Scientist: The target is a HEPN domain-containing protein from Pseudomonadota: MGMIDRAEMADQYFRAANLLINRIDQQEVADYEVAYPVLFLYRHALELVMKCILGGGSHHRLDALAGDLVTFVKQQHDQVVPAWIIKRLHELAKIDPTSEAFRYGEDKYQGKGNGRSGIPPETYVRVSELRDELNSLYRALRRALIIQQGGRPDTPHPV

The starting binder is a nanobody: QVQLVESGGGLVQAGGSLRLSCAASGRLLFVIRMGWFRQAQGKEREFVATIRWSDGSTYYTNSVKGRFTISRDDATNTVYLQMNSLKPEDTAIYYCAARATGSPSAGASLSLGDYWGQGTQVTVSS

Predicted structure:
């Protein structure tokens, strides 16, 4: 058995995220119970697919990878990455799964700060509401990878 | 190096149908919108229909609503225009266009134009 292709790995994380979202839709889990894992799975799928387009890379931050993608697409293809893709990548990069707002039971949630404390709006995320945006983003990047690789009828598309 | 190539034009009697298609040659990795314009002899090029790639939403000029349908194959960045109930005033050269740069403005159509096809003639006889 050969090694799993990085694009196939990205597809696995993407599918796993959508399976969890489906359980939220079916009310088998609450959104807040799985929000961090779902965001991690989407982030990792996006990281992997962008690294496939780039032919490698050491960045883990989505905003850094977005910058590399802009440069690569311009230099290698004389094309432009659409602004809606860059905007989505930056928005997701600001949603930090390791932020204090998403840490397990940290006293920050229980303490509420100076009485004005509340979770800032940008740290409150319902992943079921972001599903369509995240799926569109992943699919756009995945299609770009297929096209870059030549998209021949006899070239297997993973999954 | 990317070129858009239209096909499916031709001569048809009033009331008939045609389906236009437009595909990118080369490796057009991303699009924001694709769509169709037309230019009748002696007139300026006018917007016909567009489809936004991120969510598939469509917009049509009023004179074609209900008769024309734009659709896409987002695996290949291909766009189609199904034209039904054709009228002699639909006679024009139909151009495919793609926008791949910039932020989309509000509105559907005015910024189509980073890439253009050479056009395909549609002629509707009475």
């Amino acid at each position: 058995m050969g090694m799993i292709d990085r694009a196939e790995m990205a597809d696995q994380y993407f599918r796993a995220a959508n399976l969890l979202i489906n359980r939220i839709d079916q009310q088998e889990v609450a959104d807040y119970e799985v929000a961090y894992p779902v965001l991690f799975l989407y982030r990792h799928a996006l990281e992997l697919v962008m690294k496939c387009i780039l032919g490698g890379g050491s960045h883990h931050r989505l905003d850094a990878l977005a910058g590399d993608l802009v440069t690569f697409v311009k230099q290698q293809h004389d094309q432009v990455v659409p602004a809606w893709i860059i905007k989505r990548l930056h928005e997701l990069a600001k949603i930090d799964p390791t932020s204090e707002a998403f840490r397990y039971g940290e006293d920050k949630y229980q303490g509420k700060g100076n009485g004005r404390s509340g979770i800032p709006p940008e740290t409150y995320v319902r992943v079921s509401e972001l599903r369509d945006e995240l799926n569109s983003l992943y699919r756009a990047l995945r299609r770009a990878l297929i096209i870059q690789q030549g998209g021949r009828p006899d070239t297997p598309h993973p999954v | 190096q990317v070129q858009l190539v239209e096909s499916g034009g031709g001569l048809v009697q009033a009331g008939g149908s045609l389906r236009l298609s437009c595909a990118a040659s080369g490796r057009l990795l991303f699009v924001i919108r694709m769509g169709w314009f037309r230019q009748a002899q002696g007139k300026e090029r006018e917007f016909v229909a567009t489809i936004r790639w991120s969510d598939g939403s469509t917009y049509y000029t009023n004179s074609v609503k209900g008769r024309f349908t734009i659709s896409r194959d987002d695996a290949t960045n291909t766009v189609y225009l199904q034209m039904n109930s054709l009228k002699p005033e639909d006679t024009a050269i139909y151009y495919c266009a793609a926008r791949a740069t910039g932020s989309p403005s509000a509105g559907a159509s005015l910024s189509l134009g980073d890439y253009w096809g050479q056009g395909t003639q549609v002629t509707v006889s009475s």

Where does it sit?

Colleague: On a largely hydrophobic patch formed by target helices and the loop from D78 to P82, mainly through its CDR1. Numbering is sequential along each chain, not an antibody scheme. All structures and binding outcomes here are predictions, with no measurements behind them.

Scientist: Each candidate mutates the reference, our best binder so far. Binder L29, in CDR1, rests against target H77 and A144, with a backbone hydrogen bond to Q79. Is L29A tolerated?

Colleague: No, predicted affinity falls sharply, and no reliable pose emerges. Alanine is probably too short to fill leucine's space.

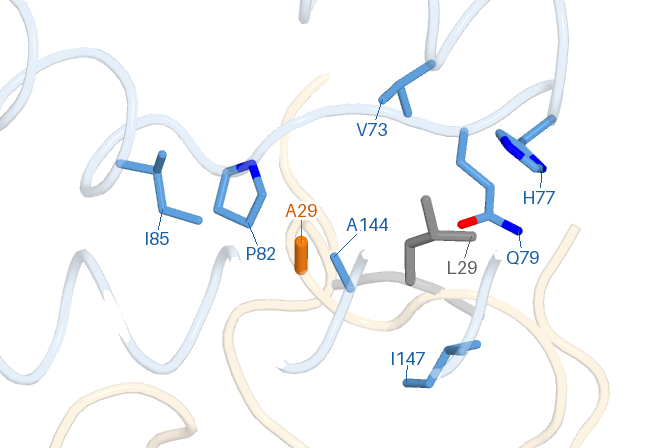
L29A near target H77, Q79 and A144, with old side chains gray, new ones orange and target residues blue. Here and below, any dashes link polar atoms that lie close in one sampled model; the text counts only contacts that most of the models share.

Scientist: L112, in CDR3, makes no lasting target contact. Would L112D be stronger or weaker?

Colleague: Stronger, the prediction suggests, so it becomes the reference. The aspartate makes no lasting contact either, leaving the gain unexplained.

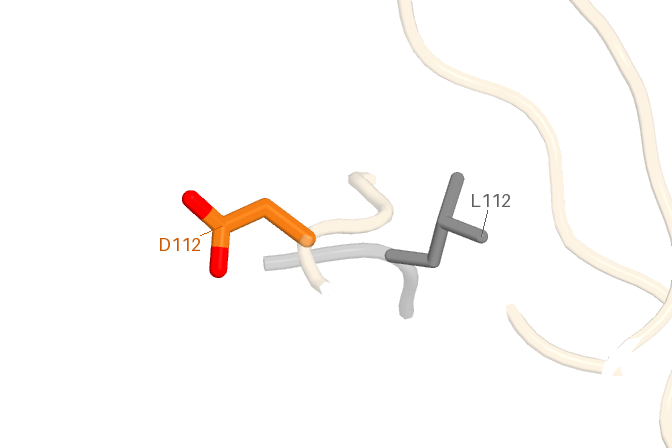
L112D, with no target residue nearby.

Scientist: CDR1's R27 lies against target I147 and Q148 and hydrogen-bonds to Q79 and Q148. CDR3's A100 grazes target V80 and P82. Does R27N with A100K attach better?

Colleague: No, far less well in the model, with no dependable placement. Shortening 27 or putting charge beside a hydrophobic loop could each be responsible.

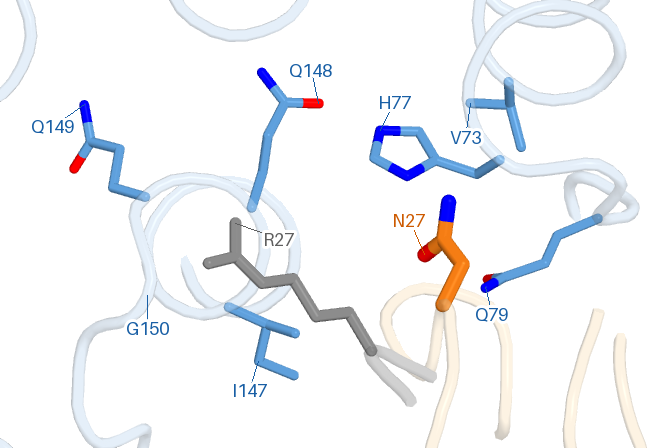
R27N near target Q79, I147 and Q148.

Scientist: Binder L28 brushes target Q79 and I147, while F30 nestles among V73, V81, P82, I85, L141 and A144. Are L28P, L29R and F30Y together worth keeping?

Colleague: No, predicted binding declines steeply and the pose is uncertain. Proline constrains the backbone and the others bring polar groups to a greasy surface, but their effects are inseparable.

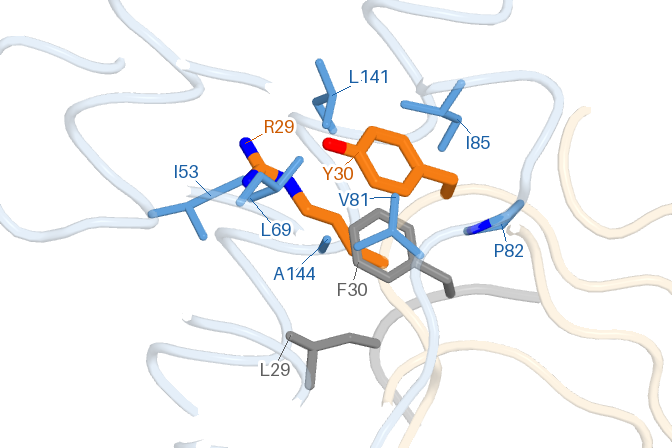
F30Y and L29R near target V81, I85 and L141.

Scientist: CDR3's S103 has no regular target partner. What is the predicted effect of S103D?

Colleague: None. The aspartate finds no partner either, and the reference stands.

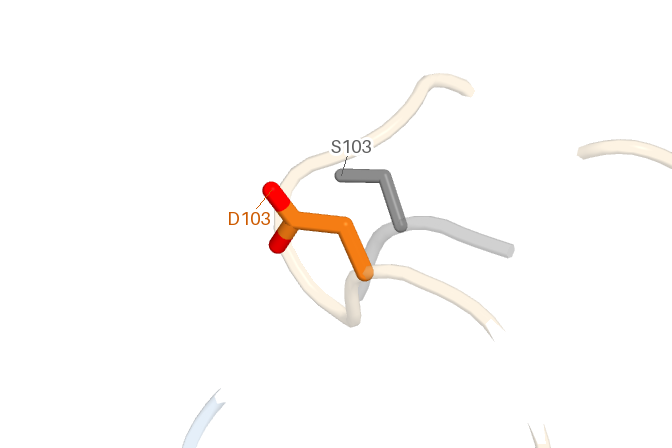
S103D, with no target residue nearby.

Scientist: Binder R99 has no persistent contact, and A100 only skims the target loop. Is R99I with A100V deleterious?

Colleague: No, it is predicted to be advantageous, and both enter the reference. V100 now sits against target V80 and P82, while I99 stays unengaged. Fuller hydrophobic packing is a plausible reason, though neither mutation is tested alone.

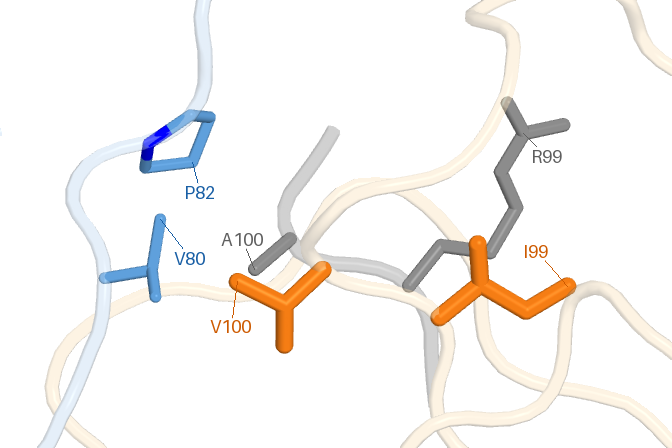
A100V and R99I with target V80 and P82.

Scientist: Binder L29 now contacts target V73, H77, Q79, A144, I147 and Q148. Is L29V tolerated?

Colleague: No, much of the predicted affinity is lost, along with any trustworthy pose. Like alanine, valine probably lacks the reach.

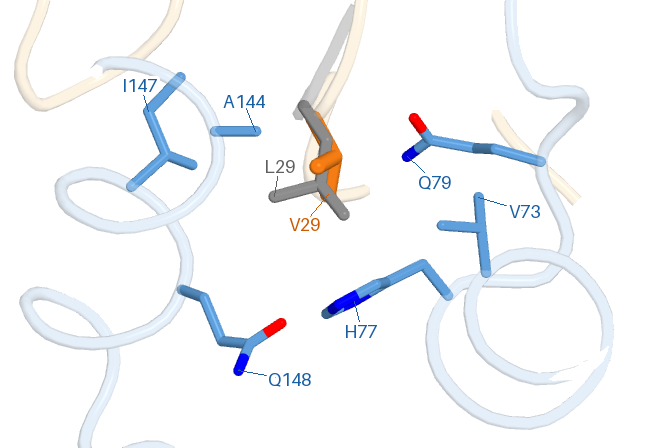
L29V near target V73, H77 and A144.

Scientist: CDR1's V31 has no stable contact. Is V31H stronger or weaker?

Colleague: Weaker, by the prediction. Histidine just brushes target R143, which hardly explains the decline.

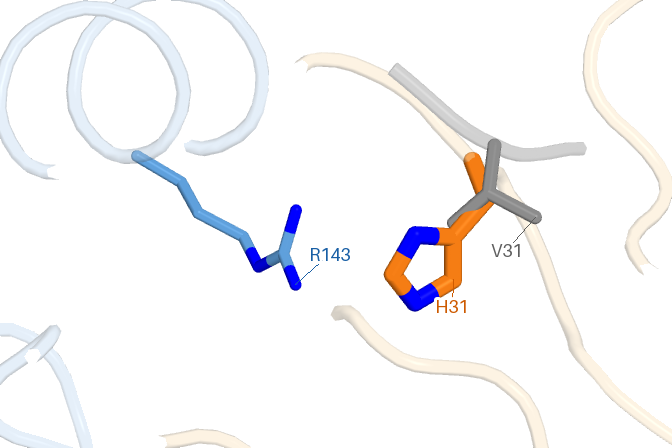
V31H with target R143.

Scientist: Binder R27 and L29 both meet target I147, and CDR2's W53 grazes R143. Do R27I, L29Y and W53A together attach better?

Colleague: No, less well in the model. I27 and Y29 both lean on target H77 and Q148, Y29 hydrogen-bonds to them, and A53 engages R143. However, 27 and 29 leave I147, and binder I32 loses target P82 and W84. The new bonds may not repay that lost packing.

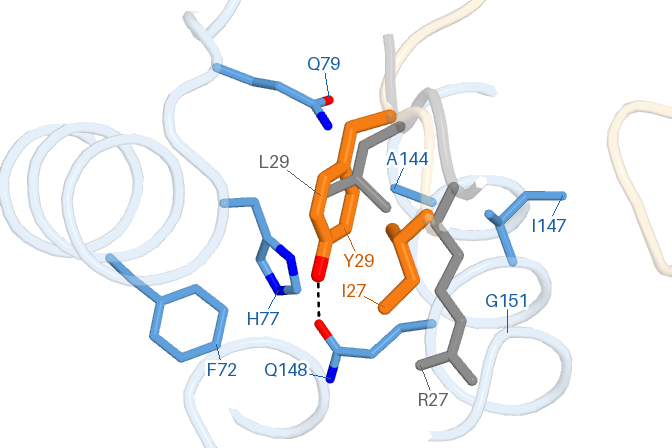
L29Y and R27I with target H77, Q79 and Q148.

Scientist: Binder L28 is peripheral, F30 fills its pocket, and CDR3's Y115 skims target D78 and Q79. Are L28V, F30L and Y115N worth keeping?

Colleague: No, computed binding drops heavily, with no convincing pose. Leucine may underfill the pocket, though the other mutations could contribute.

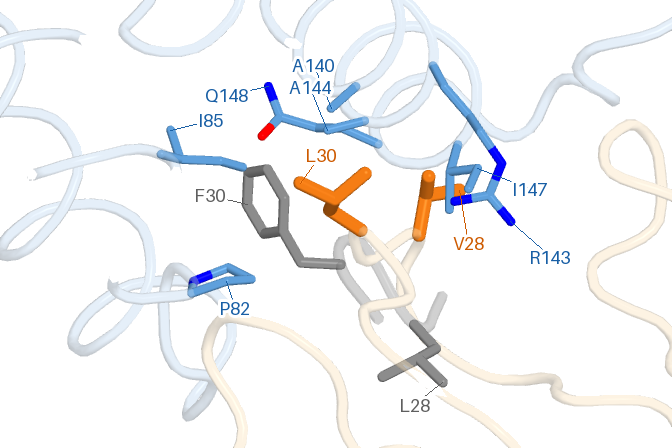
F30L and L28V near target P82, I85 and A144.

Scientist: Binder L29 lies against target H77 and A144, while CDR3's D114 has no lasting contact. What is predicted for L29F with D114I?

Colleague: Decline. It is large, and the placement becomes unreliable. Tyrosine at 29 retains a pose, so ring size alone seems an insufficient explanation, and D114I may matter.

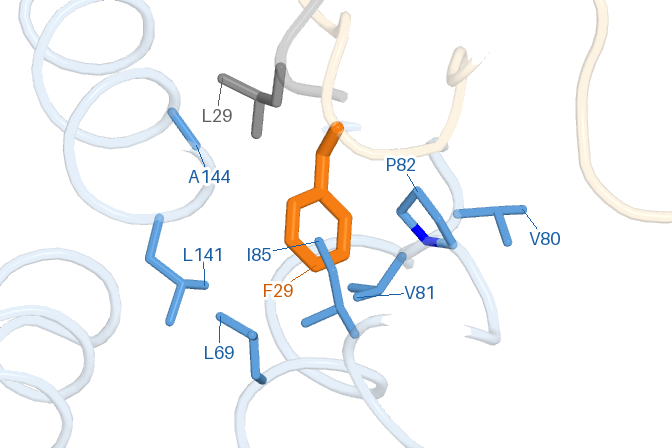
L29F near target V81, P82 and A144.

Scientist: Binder R27 hydrogen-bonds to target Q148's backbone, CDR2's S54 grazes S136, and Y115 skims the loop. Are R27I, S54E and Y115L together deleterious?

Colleague: Yes, in the prediction. E54 gains a salt bridge to target R139, and both it and binder R52 hydrogen-bond to S136. But I27 loses the Q148 bond, L115 disengages, and binder D74 approaches the like-charged target D154. Those costs may outweigh the gains.

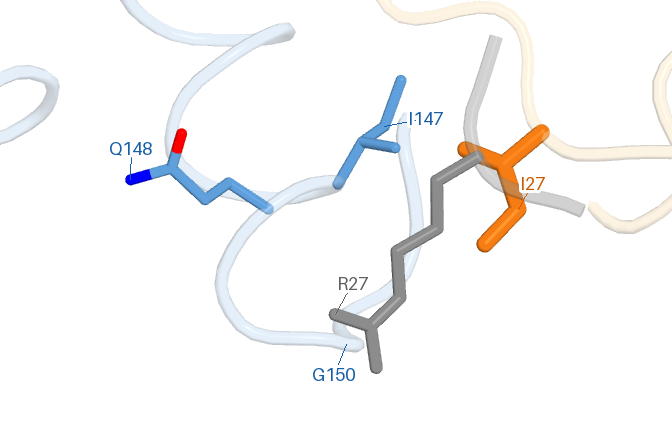
R27I with target I147 and Q148.

Scientist: Binder L28 touches target Q79 and I147 only lightly. Is L28I tolerated?

Colleague: No, predicted affinity falls. I28 also brushes target R143, but neighboring L29 loses V73 and Q148. Branching nearer the backbone may nudge CDR1 out of position.

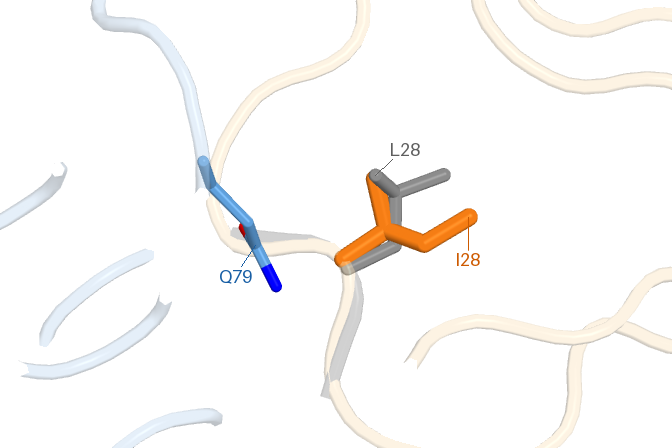
L28I with target Q79.

Scientist: Binder R27 contacts target Q79, I147 and Q148. Is R27S stronger or weaker?

Colleague: Much weaker, the model suggests, with no credible pose. Both isoleucine candidates keep a pose while the serine and asparagine ones do not, so nonpolar bulk probably matters here.

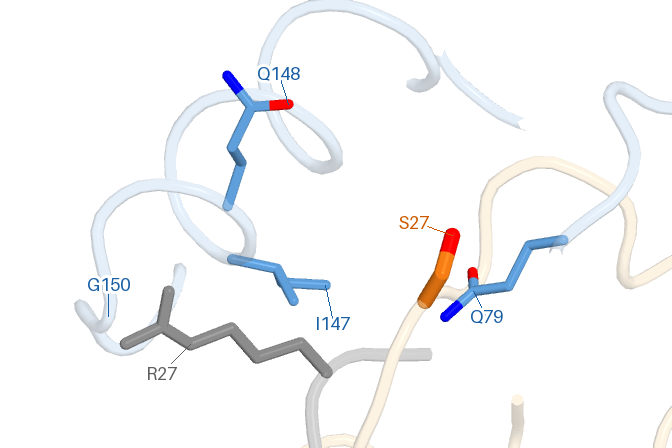
R27S near target Q79, I147 and Q148.

Scientist: Binder L28 sits at the edge, F30 in its pocket, and I32 against target P82 and W84. Do L28V, F30N and I32L attach better?

Colleague: No, far less well by prediction, and the pose is unresolved. A small polar amide in a hydrophobic pocket is the likeliest cause, though it is not isolated.

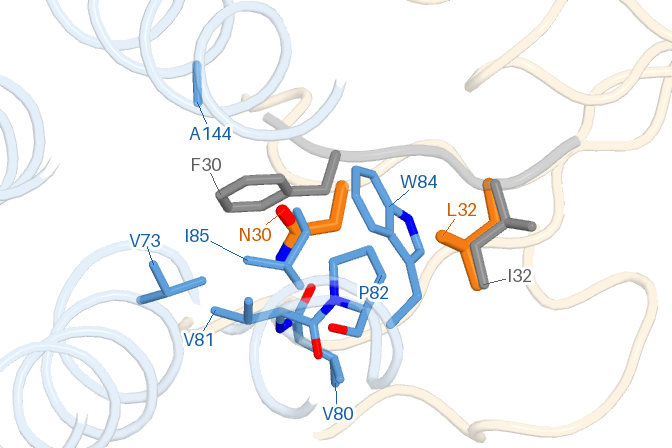
F30N and I32L near target P82, W84 and I85.

Scientist: Binder L28, L29 and F30 run from target Q79 into that pocket. Are L28E, L29W and F30L worth keeping?

Colleague: No, predicted binding declines severely, without a dependable pose. Changing charge and shape at three adjacent positions probably spoils CDR1's fit.

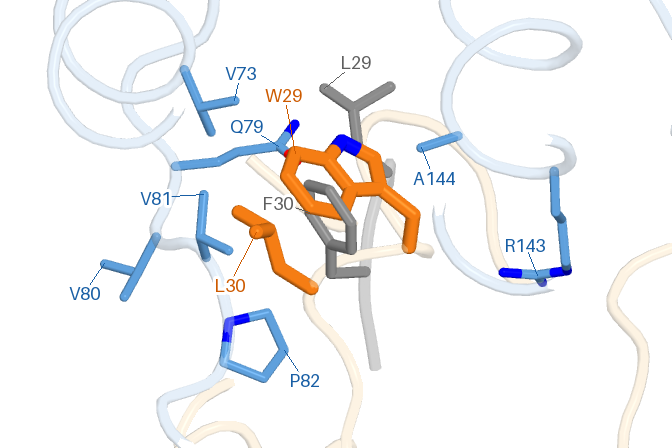
L29W and F30L near target V73, V81 and A144.

Scientist: CDR1's R33 and CDR3's S111 lack lasting contacts, and S54 grazes target S136. What is predicted for R33A, S54R and S111G together?

Colleague: Improvement. It is large, and all three enter the reference. R54 lies against target W84 and forms a salt bridge with E133, while A33 and G111 stay unengaged and L29 loses V73. Arginine's reach and charge suit that aromatic and acidic pair, but no candidate separates the three mutations.

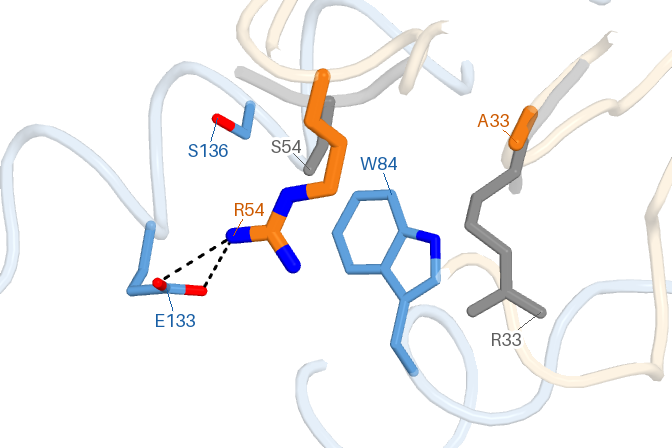
S54R and R33A with target W84, E133 and S136.

Scientist: Which design is best overall?

Colleague: That one, carrying R33A, S54R, R99I, A100V, S111G and L112D. It has a confidently modelled interface and is predicted to bind far better than the start: QVQLVESGGGLVQAGGSLRLSCAASGRLLFVIAMGWFRQAQGKEREFVATIRWRDGSTYYTNSVKGRFTISRDDATNTVYLQMNSLKPEDTAIYYCAAIVTGSPSAGASLGDGDYWGQGTQVTVSS

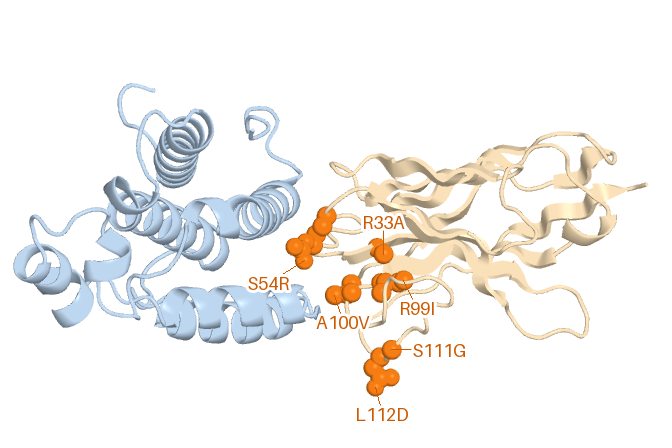
The final complex, with the target pale blue, the binder pale orange and side chains that differ from the start as orange spheres.

Scientist: So what does this target want from a binder?

Colleague: The predictions favor a CDR1 core of phenylalanine at 30 in the hydrophobic pocket, leucine at 29 against target H77 and A144, and arginine at 27 along I147 and Q148, with backbone bonds to Q79. Around it, binder I32 and T101 cover the target loop, while W53 and framework D74 and N77 engage target R143.

They also favor a modest hydrophobic side chain at 100 against target V80 and P82, and a long positive one at 54 reaching W84 and E133, though both come with other mutations. Avoid shrinking 27 or 29, and be wary of replacing F30, although it is never changed alone. Even L28I and V31H, at the margins, weaken predicted binding, and extra hydrogen bonds do not guarantee a gain.